# Fitting a nanobody to an FAD dependent oxidoreductase

An aspartate stands out among the valines and leucines of a helix in this target, an FAD dependent oxidoreductase from Geodermatophilaceae. The site spans that helix, parts of other helices, nearby loops and the C-terminal tail.

Target sequence: MTSVGIPRSTDVVVVGGGATGSAAAWWLARRGVGVVLLERVGPGYRPGTPRGRVDPALVAEGRRLWAELGQEAGQQMDPGTAVTVLQDAAAAHGAVIGHHRRVTAVLPDGDGVRARQAAGADVHARVAVVTAGDRTPALLGPGFLLPDRVSPVVLRRVVVGPAGGCGLVGAPAVGRVLADLALGQPGIPVPALTA

Starting nanobody: QVQLQESGGGLVQAGGSLRLSCAASGSILSILSVGWYRQAPGKQRELVAHSVSELFITYADSVKGRFTISRDNAKNTVYLQMNSLKPEDTAVYYCNANIFLRGGGAEEYWGQGTQVTVSS

The predicted pose of the binder on its target:
Amino acid sequence: MTSVGIPRSTDVVVVGGGATGSAAAWWLARRGVGVVLLERVGPGYRPGTPRGRVDPALVAEGRRLWAELGQEAGQQMDPGTAVTVLQDAAAAHGAVIGHHRRVTAVLPDGDGVRARQAAGADVHARVAVVTAGDRTPALLGPGFLLPDRVSPVVLRRVVVGPAGGCGLVGAPAVGRVLADLALGQPGIPVPALTA
Amino acid sequence: QVQLQESGGGLVQAGGSLRLSCAASGSILSILSVGWYRQAPGKQRELVAHSVSELFITYADSVKGRFTISRDNAKNTVYLQMNSLKPEDTAVYYCNANIFLRGGGAEEYWGQGTQVTVSS
């Protein structure tokens, strides 16, 4: 383990610790997948949440998942508290949560990827989940265009979360979608688990 | 070890409906994503409908509003409800799934295809 507690390699690296990134880390970790989440700022801080229209199926599943976490989902959820709940749940399942870890690039690395940090060692992974919103082009390169307005994107071992629009209620469901897309990438070894 | 088996194809008149099924069997922990593809004679295979986690669903523009993908998790079966069928929908329809296996790992599987023929 590095001197700052961030492992140098993992199965999935999550870049961006907002609600959707934290939910993806939670869902991956609860399935036994090795996860490192890297967030630029400190615990609990979250800029305002977009208020777009949200797919009712995502809202319904999100409410179900929030209830599993002991939370009453609604428009009144404090964003900092919501992120903390998700990150704590992810960590309880073995995810490593790295605050104050600014990622500057997500780069190819053989059959996988690496997340380059502004300070500290690269984190090597089989897949990256990028939930950095408007910062995504800076991470993936100047030629990267954000895709359709609300769709996740899969680009060679990189899953990019939607730029807008799920709100806090739907975030756990969006995180599930991102996690399932990441697991669908070739070559991720996932431990056998029985229900 | 996982197999996808399609059913429900056939001959139908324009304006009619069909429901395709795709049953997954084997050592499955969960279905991560599933899609329906079609291939008409002399054409490349194209995506018709795709579903990730039952939550993120996309359709080809040519079938929006007419086709609906759905799933019964208890039966590990995926459906494609096809309404208002047109002669242009004539094709072999294939299901495709990414499946998280009980032994670990995720794998892609394809069904054998089922013929849909829409007469004018």
């Amino acid at each position: 383990m590095t001197s700052v507690g961030i492992p140098r390699s993992t199965d999935v690296v999550v870049v961006g610790g907002g609600a959707t990134g934290s939910a993806a880390a939670w869902w991956l970790a609860r399935r036994g997948v090795g996860v490192v989440l890297l967030e630029r700022v400190g615990p609990g801080y979250r800029p305002g949440t977009p208020r777009g229209r949200v797919d009712p199926a995502l809202v319904a599943e999100g409410r179900r998942l929030w209830a599993e976490l002991g939370q009453e989902a609604g428009q009144q959820m404090d964003p900092g508290t919501a992120v903390t709940v998700l990150q704590d749940a992810a960590a309880a399942h073995g995810a490593v949560i790295g605050h104050h870890r600014r990622v500057t690039a997500v780069l190819p690395d053989g059959d996988g990827v690496r997340a380059r940090q502004a300070a500290g060692a690269d984190v090597h992974a089989r897949v990256a989940v990028v939930t950095a919103g408007d910062r995504t082009p800076a991470l993936l390169g100047p030629g990267f265009l954000l895709p359709d307005r609300v769709s996740p994107v899969v680009l060679r071992r990189v899953v990019v979360g939607p730029a807008g629009g799920c709100g806090l209620v739907g975030a756990p469901a969006v995180g599930r979608v991102l996690a399932d897309l990441a697991l669908g990438q070739p070559g991720i070894p996932v431990p056998a688990l029985t229900a | 070890q996982v197999q996808l088996q399609e059913s429900g194809g056939g001959l139908v008149q324009a304006g009619g409906s069909l429901r395709l099924s795709c049953a997954a069997s084997g050592s499955i922990l969960s279905i991560l994503s599933v899609g329906w593809y079609r291939q008409a004679p002399g054409k490349q295979r194209e995506l018709v409908a795709h579903s990730v986690s039952e939550l993120f669903i996309t359709y080809a523009d040519s079938v929006k509003g007419r086709f609906t993908i759905s799933r019964d998790n208890a039966k590990n079966t995926v459906y494609l409800q096809m309404n208002s069928l047109k002669p242009e929908d004539t094709a072999v329809y294939y299901c495709n799934a990414n499946i998280f296996l009980r032994g670990g790992g995720a794998e892609e599987y394809w069904g054998q295809g089922t013929q849909v023929t829409v007469s004018s």

All structures here are generated by a model, and every effect on binding is predicted from them rather than measured. Numbering is sequential along each chain, not by an antibody scheme. Mutations are always in the binder, and each design is made from and compared with the parent, the best design so far.

## Design 1

L55→Y + F56→T alters two hydrophobic residues in CDR2. L55 lies against target E61, A173 and V177, and F56 against target S151, P152 and V177. Under these mutations, predicted binding is far worse. The variant has no reliable pose, but threonine is probably too small to cover the surface beneath the phenyl ring.

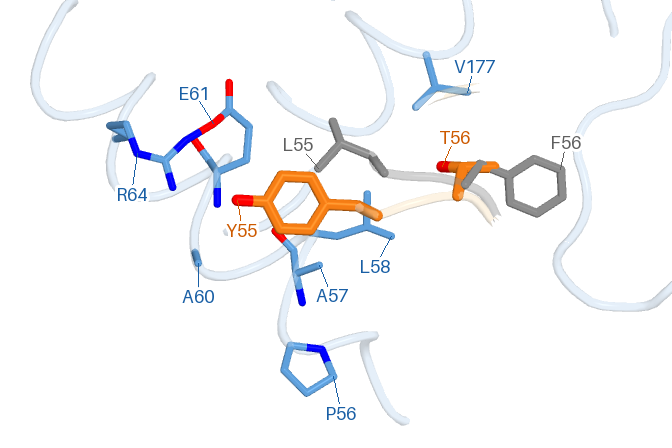
L55→Y + F56→T on the parent's pose, with old side chains gray, new ones orange, and target residues, including L58, E61 and V177, blue. Here and below, any dashes link polar atoms that lie close in one sampled model; the text counts only contacts that most of the models share.

## Design 2

S53→G + R102→H + A106→N spans CDR2 and CDR3. S53 contacts target R176 and V177 and hydrogen-bonds to D180, while R102 and A106 graze target L193 and L183, respectively. The prediction: a much worse binder. No convincing complex emerges. Losing the serine's hydrogen bond may contribute, though the three effects cannot be separated.

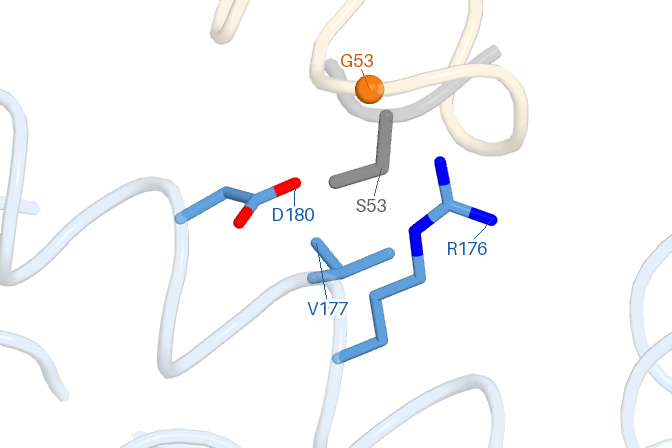
S53→G on the parent's pose, near target R176, V177 and D180.

## Design 3

S33→E + L55→Y + F56→W adds an acid in CDR1, where S33 has no steady partner. It also enlarges L55 and F56, which both touch target V177. Introducing these mutations raises predicted affinity, and this design becomes the parent.

The pose shifts. Y55 meets target A57, L58 and V177, W56 spreads over target V150, S151, P152, P162, V174 and V177, and E33 only brushes target R149 and L181. Binder V52 leaves target V177 and L181 for S151, binder L32 trades target L183 for L181, and binder F100 picks up target L183. The broad indole plausibly suits this valine- and proline-rich patch. Since design 1 also carries Y55, the difference between them lies at positions 56 or 33.

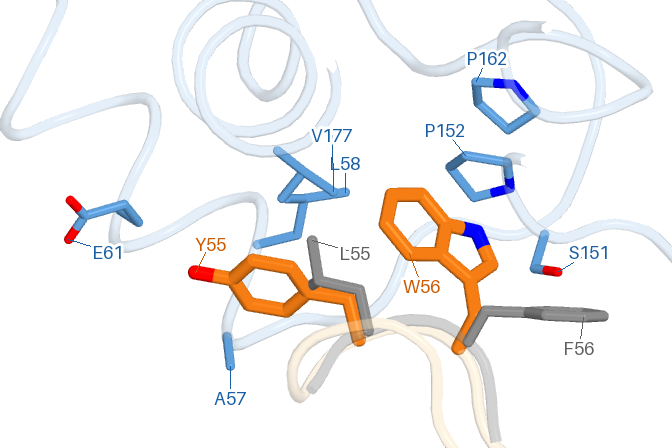
L55→Y + F56→W, with the earlier binder overlaid, near target L58, P152, P162 and V177.

## Design 4

G105→Q + A106→F enlarges two CDR3 residues. G105 skims target L183, G184 and Q185, and A106 rests on target G184, sharing a backbone hydrogen bond with it. With both in place, the binder is predicted to fall far short of the parent. Its placement is uncertain, perhaps because large side chains obstruct the close approach of the backbones.

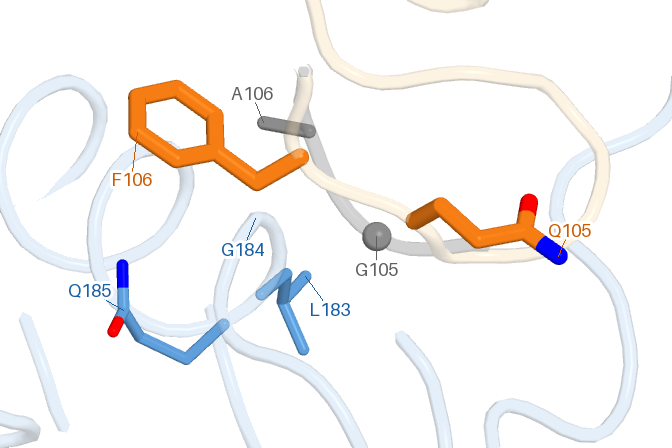
G105→Q + A106→F on the parent's pose, near target L183, G184 and Q185.

## Design 5

Y55→R + W56→E + G105→F replaces the rings covering target L58, P152 and V177, along with the glycine beside target G184. The computed verdict is a severely impaired binder, with no dependable pose. Charged side chains are costly to bury on a largely nonpolar surface, and F105 may add crowding.

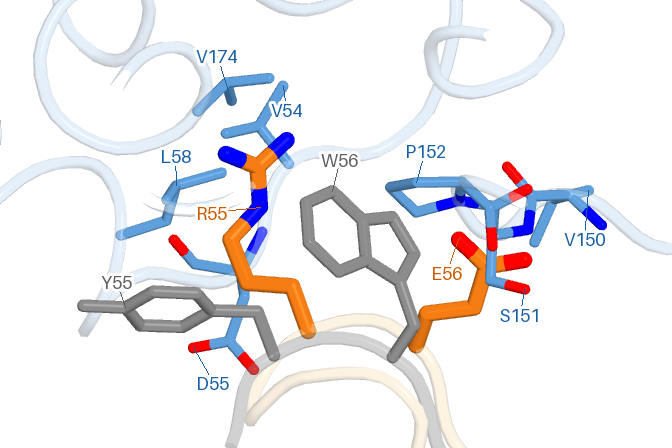
Y55→R + W56→E on the parent's pose, near target L58, P152 and V174.

## Design 6

S53→D + Y55→W changes the serine on target V177 and the tyrosine on target A57, L58 and V177. If these mutations were made, binding is expected to be badly compromised. The model cannot place the variant with confidence. D53 might be repelled by target D180, or tryptophan might not fit the tyrosine's space.

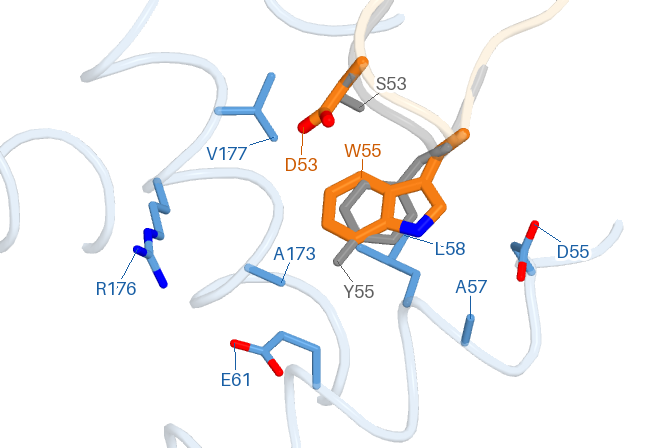
S53→D + Y55→W near target L58, E61, R176 and V177.

## Design 7

L29→A + V52→D + G105→H touches all three CDRs. L29 contacts target L193, V52 sits on target S151 and P152, and G105 lies lightly by target G184. Under this combination, modelled binding is much worse and the pose is unresolved. Lost leucine packing, a buried aspartate and a crowded histidine are all possible causes.

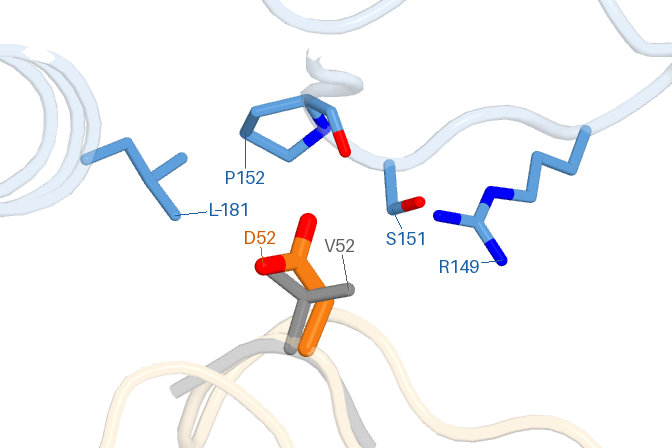
V52→D on the parent's pose, near target R149, S151, P152 and L181.

## Design 8

L29→F + F100→L swaps residue types between CDR1 and CDR3. L29 touches target L193, and F100 lies on target L183 and G184. The prediction: a far better binder, which becomes the parent.

F29 keeps target L193 and adds R31 and T194, while L100 settles against target D180, L183 and L193. Binder R102 gains a hydrogen bond to the backbone of target L193, and binder G105 pairs its backbone with that of target L183. The larger ring may hold the target's tail while the smaller leucine lets CDR3 draw closer, but neither mutation is tested alone.

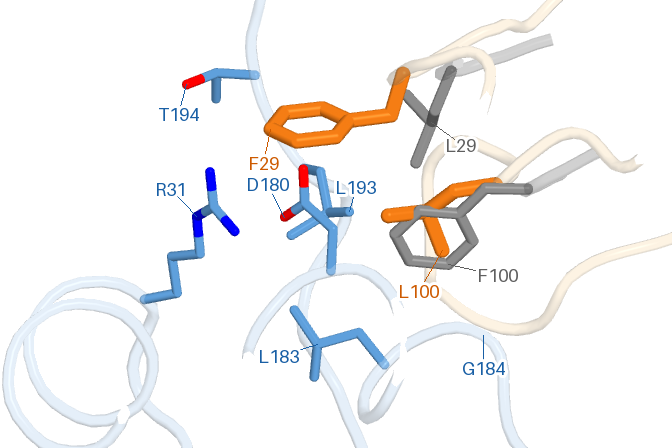
L29→F + F100→L near target R31, D180, L183 and L193.

## Design 9

F29→L + L32→I + L100→G changes both side chains packed against target L193, plus the leucine on target D180 and L181. Introducing them sharply lowers predicted affinity and leaves no trustworthy pose. Earlier parents accommodate L29, so suspicion falls more on the missing side chain at 100 or the altered branching at 32.

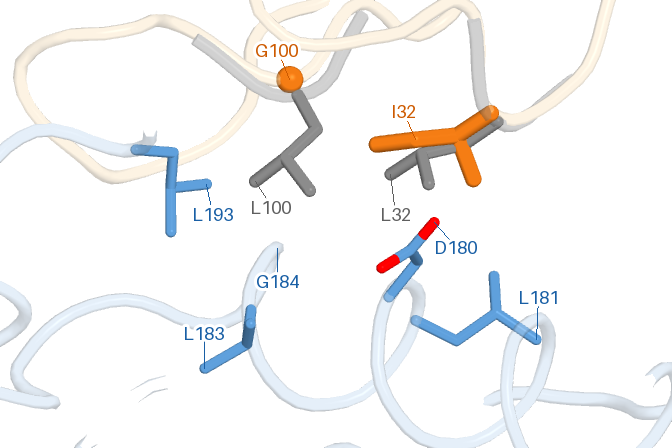
L32→I + L100→G on the parent's pose, near target D180, L181, L183 and L193.

## Design 10

S53→I + G103→A enlarges the serine on target V177 and a glycine that grazes target V190 and A192. With these in place, the binder is predicted to underperform the parent by a wide margin. I53 still contacts target V177, A103 brushes target T194, and binder V52 loses target S151. These modest changes do not explain so large a drop.

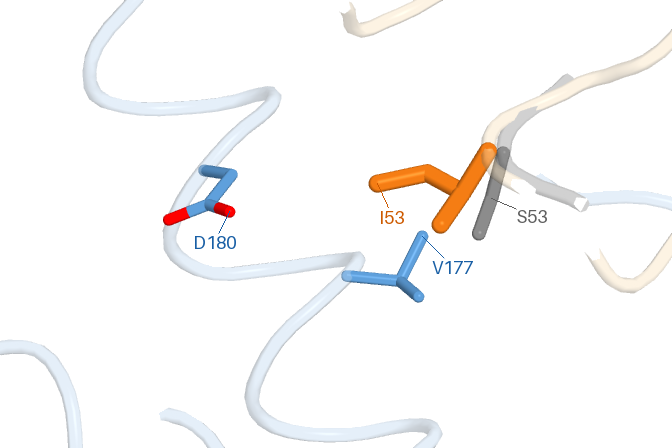
S53→I near target V177 and D180.

## Design 11

Y55→L + G103→W removes the ring on target A57, L58 and V177 and replaces the glycine near target V190 and A192. The computed verdict is a greatly impaired binder whose position is unclear. Leucine may cover less of the helix, but the starting design accommodates L55, so the bulk of W103 is also suspect.

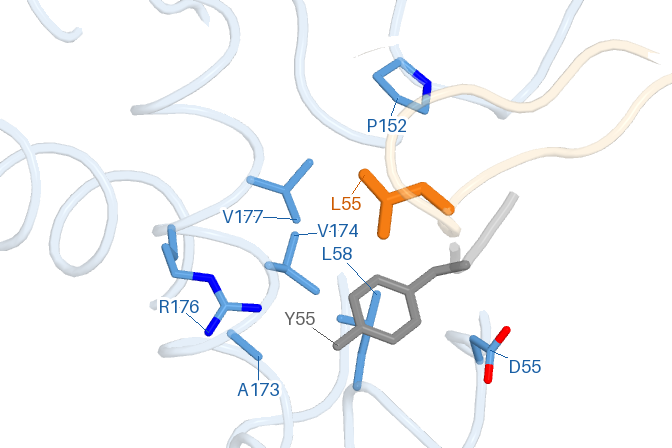
Y55→L near target L58, A173, V174 and V177.

## Design 12

N98→L + R102→L puts two leucines into CDR3. N98 has no steady target contact, whereas R102 hydrogen-bonds to the backbone of target L193 and leans on A195. Were this pair made, binding would be expected to improve, and it is carried into the new parent.

L102 bonds to the backbone of target L193 through its own backbone, and binder F29 gains target A195. L98 still has no regular partner. The arginine's charge thus seems dispensable. Either leucine may help shape the loop, although the contacts cannot establish this.

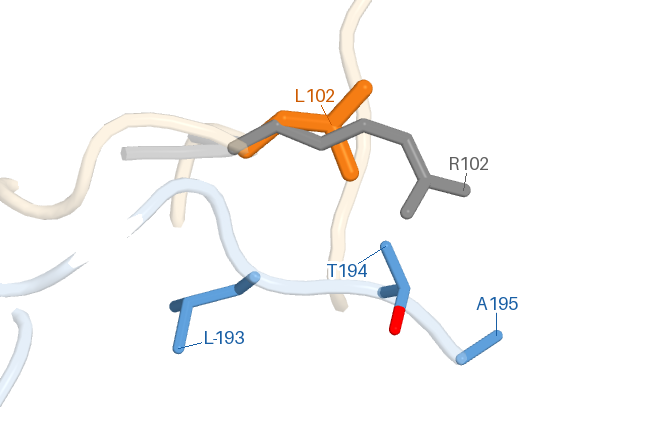
R102→L near target L193, T194 and A195.

## Design 13

E33→L + G105→F replaces a glutamate that just reaches target L181 and the glycine whose backbone bonds to target L183. Under these mutations, predicted binding is far worse.

L33 now packs against target L181 and binder L102 gains target A195, but F105 loses the hydrogen bond and only skims target L183. Binder V52 and W56 also lose target S151 and P162, respectively. The added nonpolar contact apparently cannot offset these losses.

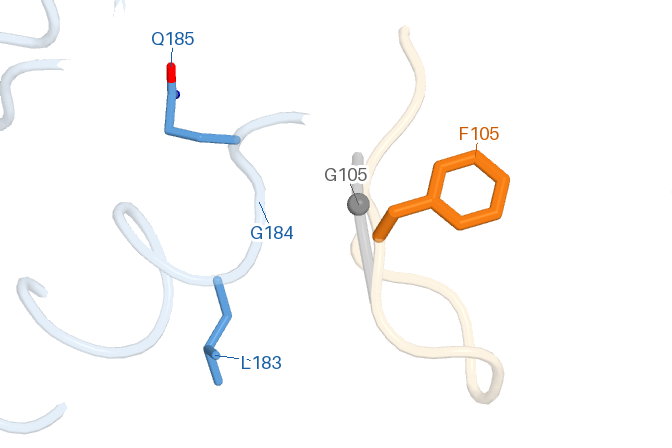
G105→F near target L183, G184 and Q185.

## Design 14

S30→V + Y55→R + L102→Y changes the serine hydrogen-bonded to target D180, the tyrosine on target A57, L58 and V177, and the leucine paired with target L193. The prediction: a much weaker binder, without a settled pose. Valine lacks the hydroxyl for that bond, and arginine probably suits the tyrosine's nonpolar surroundings poorly.

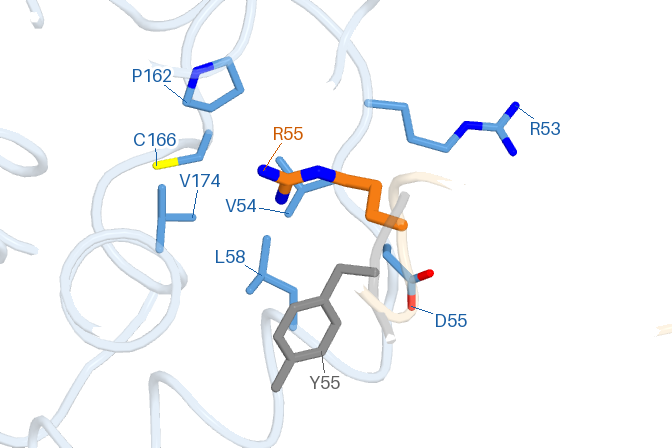
Y55→R on the parent's pose, near target D55, L58 and V174.

## Design 15

W56→Y + L100→V + L102→K alters the indole over the target's P152 patch, the leucine on target D180, L183 and L193, and the backbone partner of target L193. Introducing them greatly lowers computed affinity, and no reliable complex results. The smaller side chains at 56 and 100 may leave gaps, while the lysine's role is unknown.

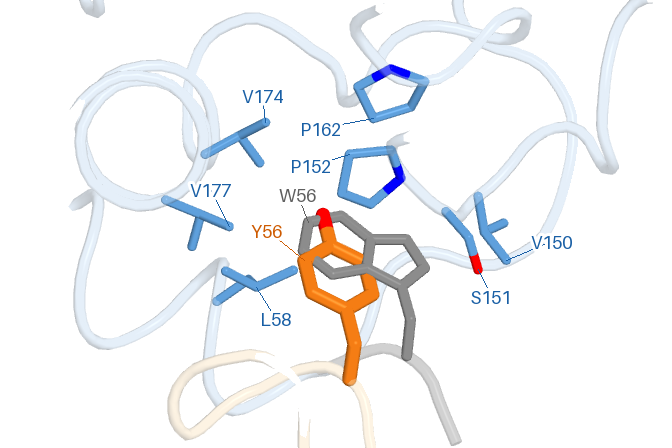
W56→Y near target V150, P152, P162, V174 and V177.

## Design 16

S30→D + G105→L changes two hydrogen-bonding residues, S30 to target D180 and G105 to the backbone of target L183. With both in place, the binder is predicted to trail the parent badly, and its pose is uncertain. D30 would likely face a like charge, and L105 may push the backbones apart.

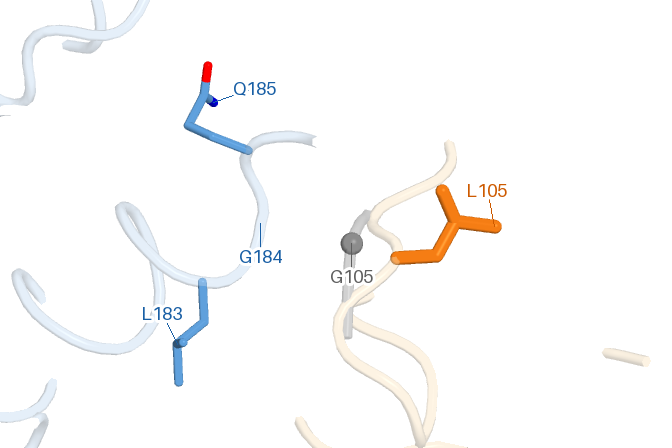
G105→L on the parent's pose, near target L183, G184 and Q185.

## What the predictions favor

The best overall is design 12, predicted to bind far better than the start through a confidently modelled interface. It carries L29→F + S33→E + L55→Y + F56→W + N98→L + F100→L + R102→L.

Final sequence: QVQLQESGGGLVQAGGSLRLSCAASGSIFSILEVGWYRQAPGKQRELVAHSVSEYWITYADSVKGRFTISRDNAKNTVYLQMNSLKPEDTAVYYCNALILLLGGGAEEYWGQGTQVTVSS

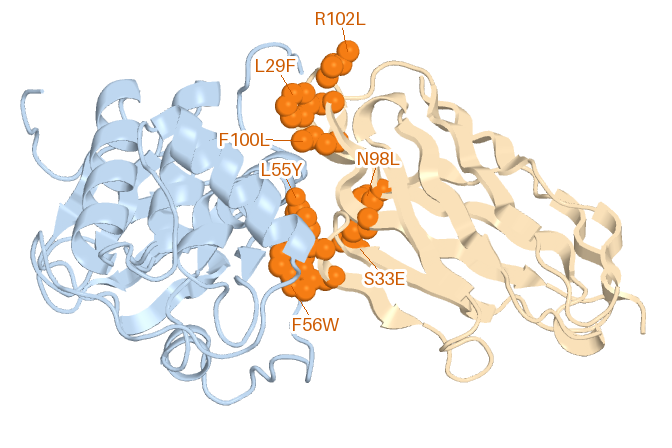
The final complex, with the target pale blue, the binder pale orange, and side chains that differ from the start as orange spheres.

The predictions favor well-fitted hydrophobic side chains in two regions. In CDR2, Y55 covers target A57, L58 and V177, while W56 and V52 cover the patch around target P152. Toward the target's tail, an aromatic at binder position 29 and a leucine at 100 share target L193, with binder L32 nearby on target L181. These residues are tested only in combinations, so their individual contributions are inferred.

Hydrogen bonds complete the modelled interface. Binder S30 offers a neutral hydroxyl to target D180, and the backbones of binder L102, G105 and A106 pair with target L193, L183 and G184, respectively. Small residues are favored at binder positions 53, 103, 105 and 106.

The predictions disfavor designs that put charges at binder positions 52, 55 or 56, place acids at 30 or 53, shrink W56 or L100, or add bulk where CDR3 runs close along the target's backbone.